Q: The target is a PIN domain-containing protein from Cyanophyceae: MLQKVIVDTSVLVASIDQSERHHTWVVQQLEQMEPPLLTCEAVISETWFLLGRVRGAREAFLPYLEQEQLQVVFSLESEIASVLALMKRYESVPASLADAELVRMAELYPRSSVFTLDSDFQIYRKYRDIPIPLIFPSV

The starting nanobody, numbered sequentially along its chain, is: QVQLVESGGALVQPGGSLRLSCAASGFTISGLMMRWYRQAPGKEREWVAGMLGVLGYASYEDSVKGRFTISRDDARNTVYLQMNSLKPEDTAVYYCNVFYKRNYWGQGTQVTVSS

Here is the predicted structure of the unmutated complex.
């Protein structure tokens, strides 16, 4: 069993917005996981922005942060060189800042999986060559 | 002080119904993931149902889908598990669970389904 789950923007949005294609699957996965889930500030910022278009969604997201269901465990300042290298390596995908931070988190937490709906994570590698373990819908 | 207290466990006949309650104190349940687990004798504790977040999205383990319903009363700070069409394999101690800075568990309530 993997010890840590790193979560991206797509999962957080789908957990709150019922109209998202994978909403039901995401909710079922989350309810079987043990909090806290790990993430970074870039993901929080993206999630907040996207939820602004859905009535009441930002209010539903606040308790994830307030009640520590999510933990922000990444310092961009401490990891800036690694993050910039990842952004350059995956420039053609293209990787966002959030993507690069999550890939770096997968390197910092070697017994982790990235919980994502974004198929680009099948392209990214940790330690240059190792596939990132994913929690990802099969269909 | 965070506390969870389950109640409502009983002996029932197969096909019967039962409603479990989990009264929470020391925190507000509406923004948290509230879950029910069960543990049969000699088996590991298994997840049964959960309710996610302020919007209260529910999900269920496959063997209980359509028979069990999780619900929440925010005014009473209480989570419920309505169990219908009970089977002998549903016999277990049922536990309420929440993560609020750490995992909290109730003491459990015994459900026995036998003819």
């Amino acid at each position: 069993m993997l010890q840590k789950v790193i979560v991206d923007t797509s999962v957080l949005v789908a957990s709150i917005d019922q109209s998202e294609r994978h909403h039901t699957w995401v909710v079922q996965q989350l309810e079987q996981m043990e909090p806290p889930l790990l993430t970074c500030e870039a993901v929080i910022s993206e999630t907040w922005f996207l939820l602004g278009r859905v009535r009441g969604a930002r209010e539903a997201f606040l308790p994830y942060l307030e009640q520590e269901q999510l933990q922000v465990v990444f310092s961009l300042e401490s990891e800036i060189a690694s993050v910039l290298a990842l952004m350059k390596r995956y420039e053609s995908v293209p990787a966002s800042l959030a993507d690069a931070e999550l890939v770096r988190m997968a390197e910092l937490y070697p017994r982790s999986s990235v919980f994502t709906l974004d198929s680009d994570f099948q392209i990214y590698r940790k330690y240059r060559d190792i596939p990132i373990p994913l929690i990802f819908p099969s269909v | 002080q965070v506390q969870l207290v389950e109640s409502g466990g009983a002996l029932v006949q197969p096909g019967g119904s039962l409603r479990l309650s989990c009264a929470a104190s020391g925190f507000t349940i509406s923004g948290l993931m509230m879950r029910w687990y069960r543990q049969a004798p000699g088996k590991e504790r298994e997840w049964v149902a959960g309710m996610l977040g302020v919007l209260g999205y529910a999900s269920y383990e496959d063997s209980v889908k359509g028979r069990f319903t999780i619900s929440r009363d925010d005014a009473r700070n209480t989570v419920y598990l309505q169990m219908n069409s009970l089977k002998p394999e549903d016999t277990a101690v049922y536990y309420c669970n929440v993560f609020y800075k750490r995992n909290y568990w109730g003491q459990g309530t015994q459900v026995t389904v036998s003819s």

A: All structures and binding outcomes here are computed predictions, and none comes from an assay.

Q: The binder's Y57, in CDR2, lies against target I16, Q18, H23 and V27 and hydrogen-bonds to the I16 backbone. What does Y57Q do?

A: Computed binding goes down sharply, with no reliable pose. Glutamine probably cannot replace the ring's broad surface. The start remains the running best.

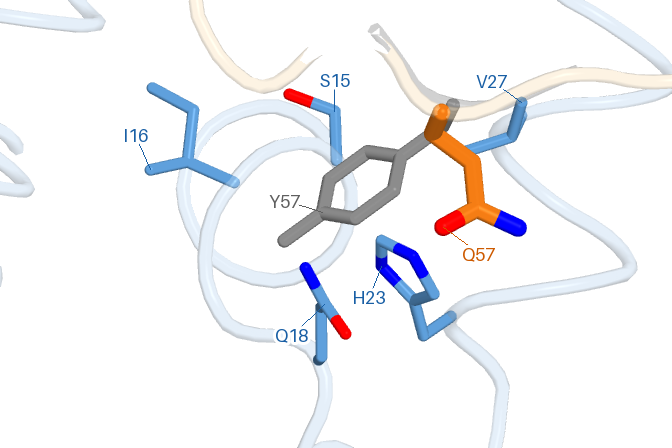
Y57Q near target I16, Q18, H23 and V27, with the old side chain gray, the new orange and target residues blue. Each close-up shows one of several predicted models, with close polar atoms joined by dashes; the discussion ignores those that don't recur across predictions.

Q: In CDR3, F99 rests on target P35 and P36, and its backbone bonds to Q69. What about F99T?

A: It scores below the start, with an uncertain pose, and is dropped. Threonine is likely too short to cover the prolines.

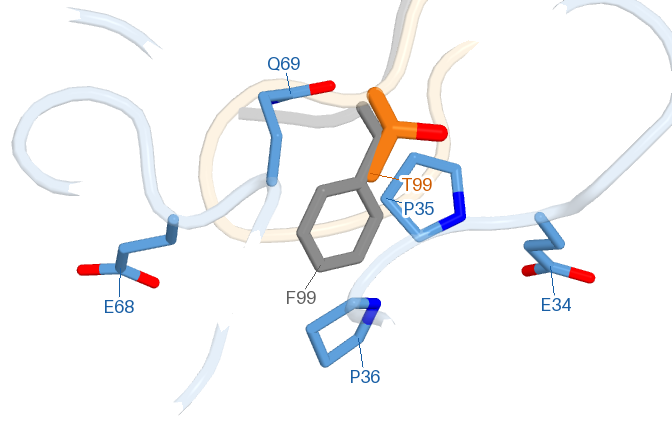
F99T beside target P35, P36 and Q69.

Q: Binder G31 in CDR1 grazes target P63, and A58 in CDR2 grazes target E31. What follows from G31L with A58R?

A: Computed binding is about level, so neither is kept. L31 reaches target Q67, while R58 finds no lasting partner, so its charge apparently goes unused.

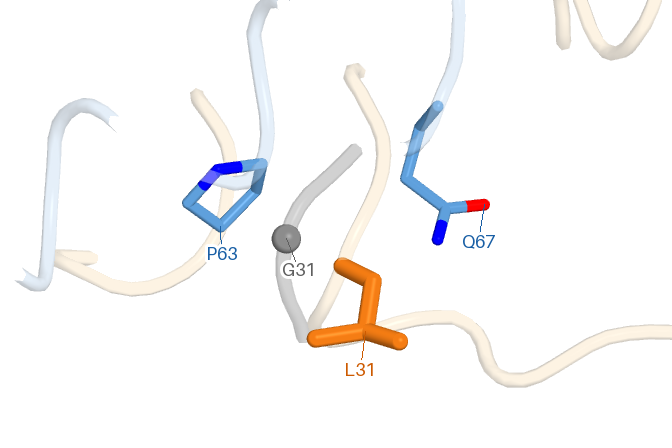
G31L near target P63 and Q67.

Q: In CDR2, M51 only brushes target E31, while L52 packs against V27 and E31 and bonds to E31 through its backbone. And M51N with L52V?

A: The pair is far inferior by the score and cannot be placed reliably. Valine may fit less snugly than leucine, though either change could be responsible.

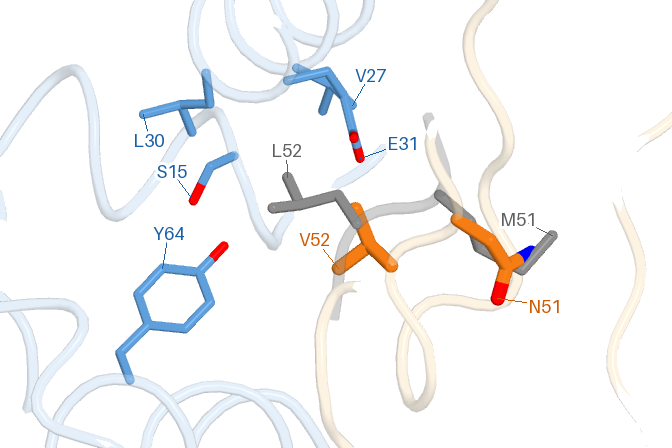
M51N and L52V near target V27, L30 and E31.

Q: Also in CDR2, G50 skims target E31, and V54 touches A60 and P63. How do G50Q and V54A fare?

A: They score far below the start, without a dependable pose. Glutamine may crowd the target helix, or alanine may leave a gap.

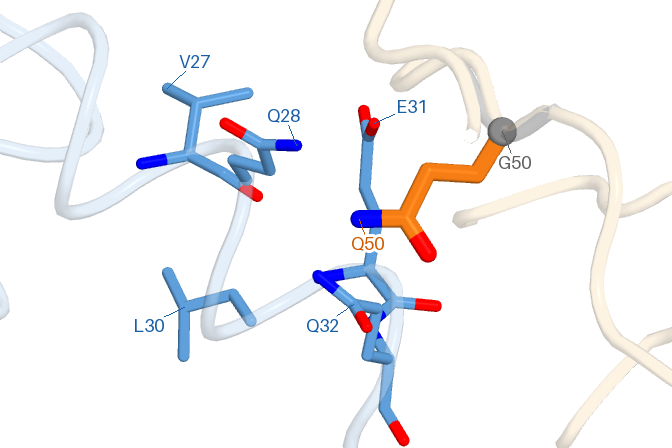
G50Q near target E31, with the variant overlaid on the earlier pose.

Q: L32 in CDR1 contacts target Q67. S59 in CDR2 meets Q28, and its backbone bonds to E31. What about L32I with S59R?

A: Computed binding goes down steeply, and the pose is unresolved. Arginine may be too bulky here despite the nearby glutamate, but its effect is not isolated. The start still stands.

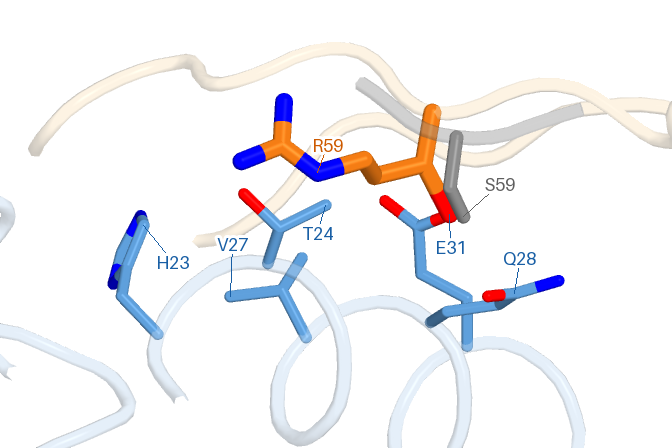
S59R near target V27, Q28 and E31.

Q: What if L32Q replaces the leucine against target Q67, and F99W the ring on P35 and P36?

A: This variant scores above the start and becomes the running best. Binder Q32 hydrogen-bonds to target Q67. W99 keeps the prolines, extends over E68 and Q69, and bonds to the backbone of Q67 and E68. Binder K101 also gains a backbone bond to Q67. The larger ring and added polar contacts plausibly help, though the credit cannot be divided.

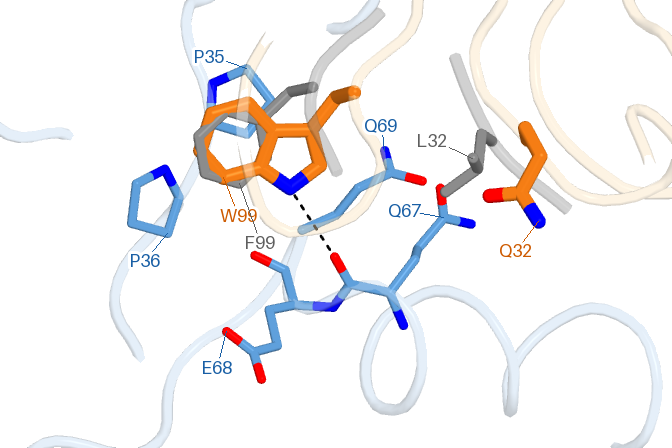
L32Q and F99W with target P35, P36, Q67, E68 and Q69.

Q: L52 now touches target V27, L30 and E31, and V54 touches A60. How do L52Y and V54I compare?

A: They are far inferior to the running best by the score, with no trustworthy pose. Tyrosine may not fit leucine's space, although isoleucine could contribute.

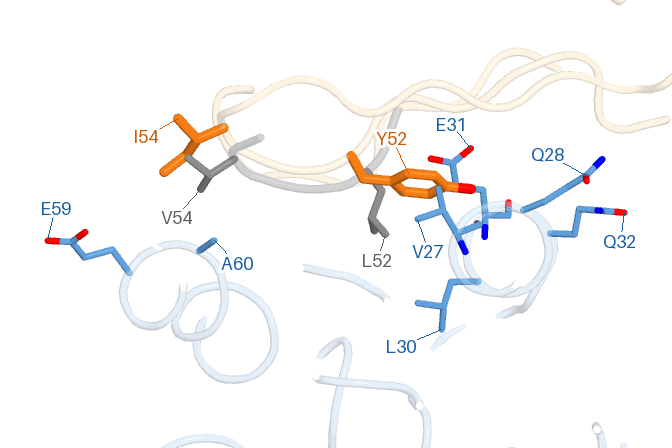
L52Y and V54I near target V27, E31 and A60, overlaid on the earlier pose.

Q: Y57 still spans target I16 to V27, and K101 in CDR3 lies along Q67 and E68. What of Y57K with K101G?

A: Computed binding goes down heavily, leaving the pose in doubt. Losing the ring probably hurts again, and glycine may loosen CDR3.

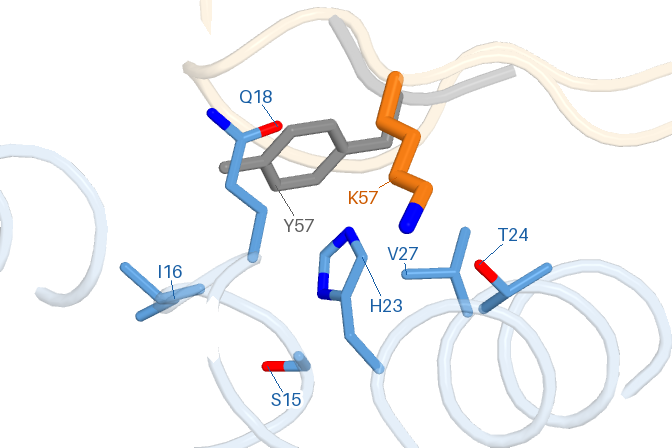
Y57K near target I16, H23 and V27, overlaid on the earlier pose.

Q: L55 in CDR2 touches target A60. What does L55F do?

A: It scores far above the running best and takes its place. F55 keeps A60 and also reaches I16, so the ring probably bridges these hydrophobic residues as leucine could not.

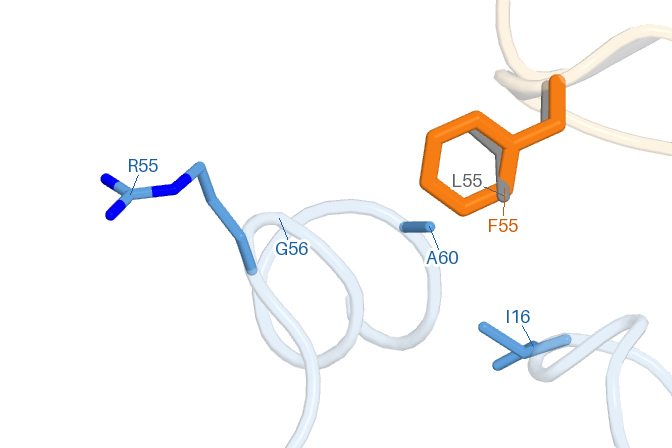
L55F with target I16 and A60.

Q: Next come V54I, at the contact with target A60, and Y57S, replacing the ring on I16, Q18, H23 and V27. What happens?

A: The variant is far inferior by the score. I54 still touches A60. S57 bonds to H23 and touches V27 but loses I16 and Q18, suggesting that a new hydrogen bond cannot repay the lost packing.

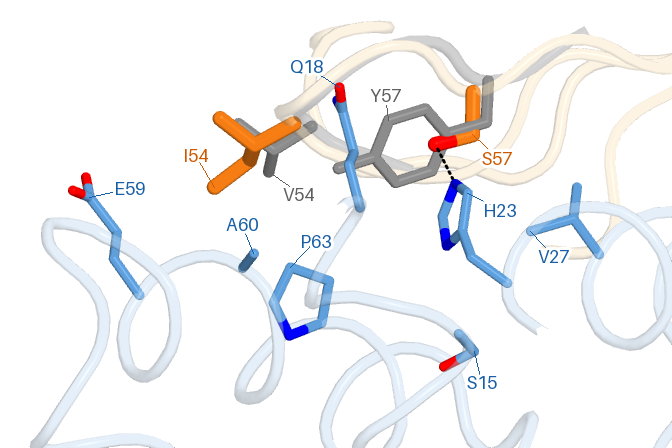
V54I and Y57S near target H23, V27 and A60.

Q: And G50N alone, where glycine hardly meets target E31?

A: Computed binding goes down sharply, and no convincing pose emerges. The site probably lacks room for the side chain, or needs glycine's backbone freedom.

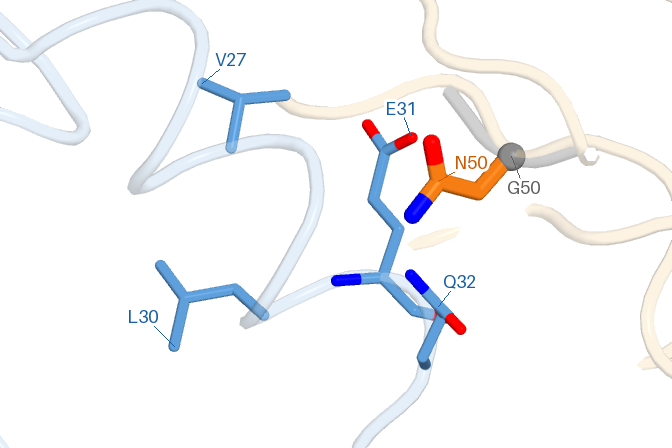
G50N near target V27, L30 and E31, overlaid on the earlier pose.

Q: L52 sits on target V27 and E31, and F55 on I16 and A60. What about L52F with F55Y?

A: They score far below the running best, with no settled pose. A ring at 52 may again be too large, or the hydroxyl at 55 may suit its hydrophobic surroundings poorly.

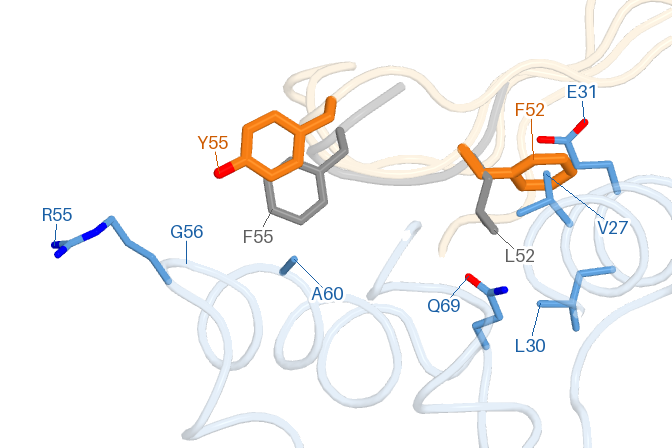
L52F and F55Y near target V27, E31 and A60, overlaid on the earlier pose.

Q: G31 makes slight contact with target P63, and Y100 in CDR3 leans on Q67. What do G31D and Y100N do?

A: The pair is superior by the score and becomes the running best. D31 packs against P63 and bonds to Q67 through backbone and side chain, despite the like charge of target E66 nearby. N100 still touches Q67, though binder K101 stops packing there. The new bonds may explain the gain, but neither change is tested alone.

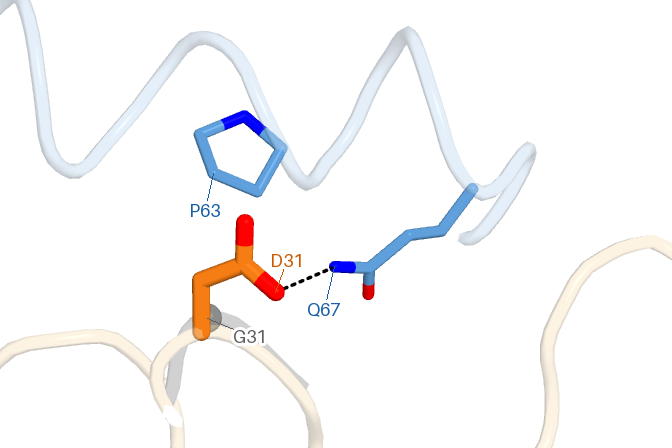
G31D with target P63 and Q67.

Q: What if D31L replaces that aspartate on target P63 and Q67, while M51H alters a marginal contact with target E31?

A: Computed binding goes down a long way, and both are discarded. L31 keeps P63 but loses the Q67 bonds, H51 stays marginal, and binder V54 and F55 leave target A60. Leucine at 31 was tolerated earlier in place of glycine, so the cost may lie in losing aspartate's bonds or in histidine shifting CDR2.

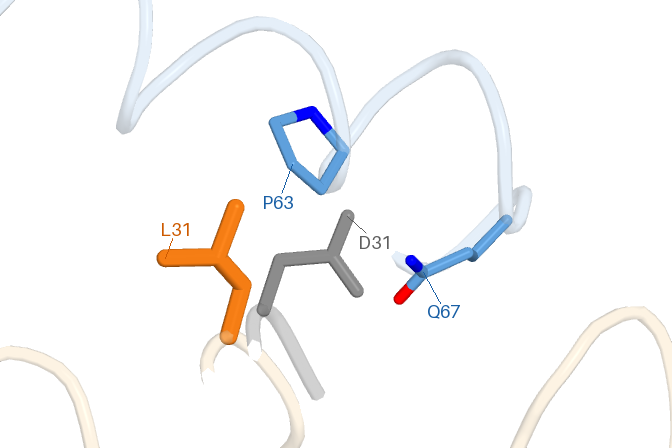
D31L near target P63 and Q67.

Q: Binder R35 bonds to the backbone of target E31 and M33, while S59 touches Q28 and bonds to E31. How about R35A with S59D?

A: This scores far below the running best and has no credible pose. Alanine cannot make arginine's bonds, and aspartate may repel target E31.

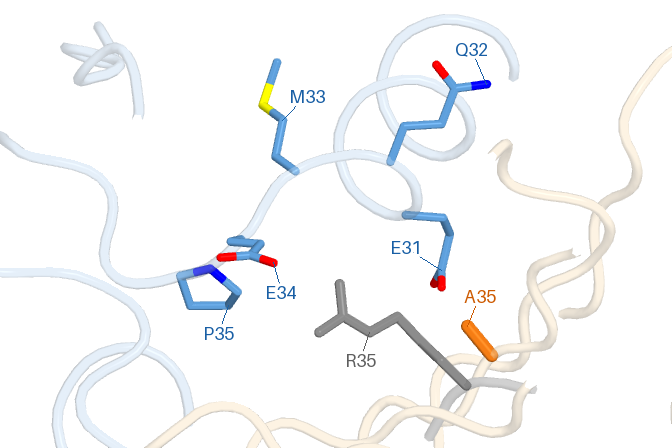
R35A near target E31, Q32 and M33.

Q: G50 and A58 each touch target E31 only lightly. What do G50Y and A58F give?

A: A variant far inferior by the score, with an undetermined pose. Crowding at 50 would fit the other changes there, though F58 may add to it.

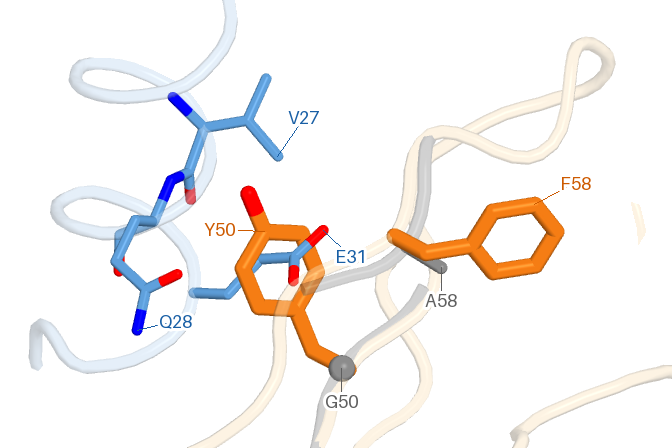
G50Y and A58F near target V27, Q28 and E31, overlaid on the earlier pose.

Q: Which design is best overall?

A: The one carrying G31D, L32Q, L55F, F99W and Y100N, which scores far above the start and has a confidently predicted interface: QVQLVESGGALVQPGGSLRLSCAASGFTISDQMMRWYRQAPGKEREWVAGMLGVFGYASYEDSVKGRFTISRDDARNTVYLQMNSLKPEDTAVYYCNVWNKRNYWGQGTQVTVSS

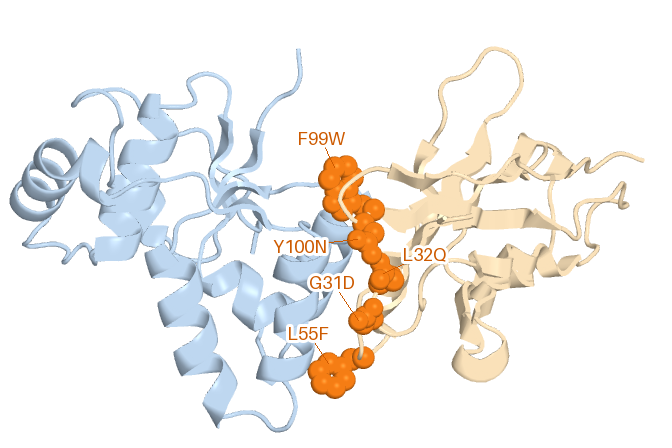
The final complex, with the target pale blue, the binder pale orange and changed side chains as orange spheres.

Q: What does this target want from a binder?

A: The predictions favor aromatic rings at three binder positions: Y57 across target I16, Q18, H23 and V27, F55 between I16 and A60, and W99 over P35 and P36. Around target Q67 they favor polar residues, with D31, Q32, N100 and the K101 backbone, although these contacts arose through paired changes. Target E31 is held by binder R35, W47, L52 and S59, while V54 covers A60.

They disfavor giving up the ring at 57, a short side chain at 99, and replacing G50. On the weaker evidence of paired changes, they also argue against swapping L52 for valine or a ring, removing R35, or putting a charge at 59.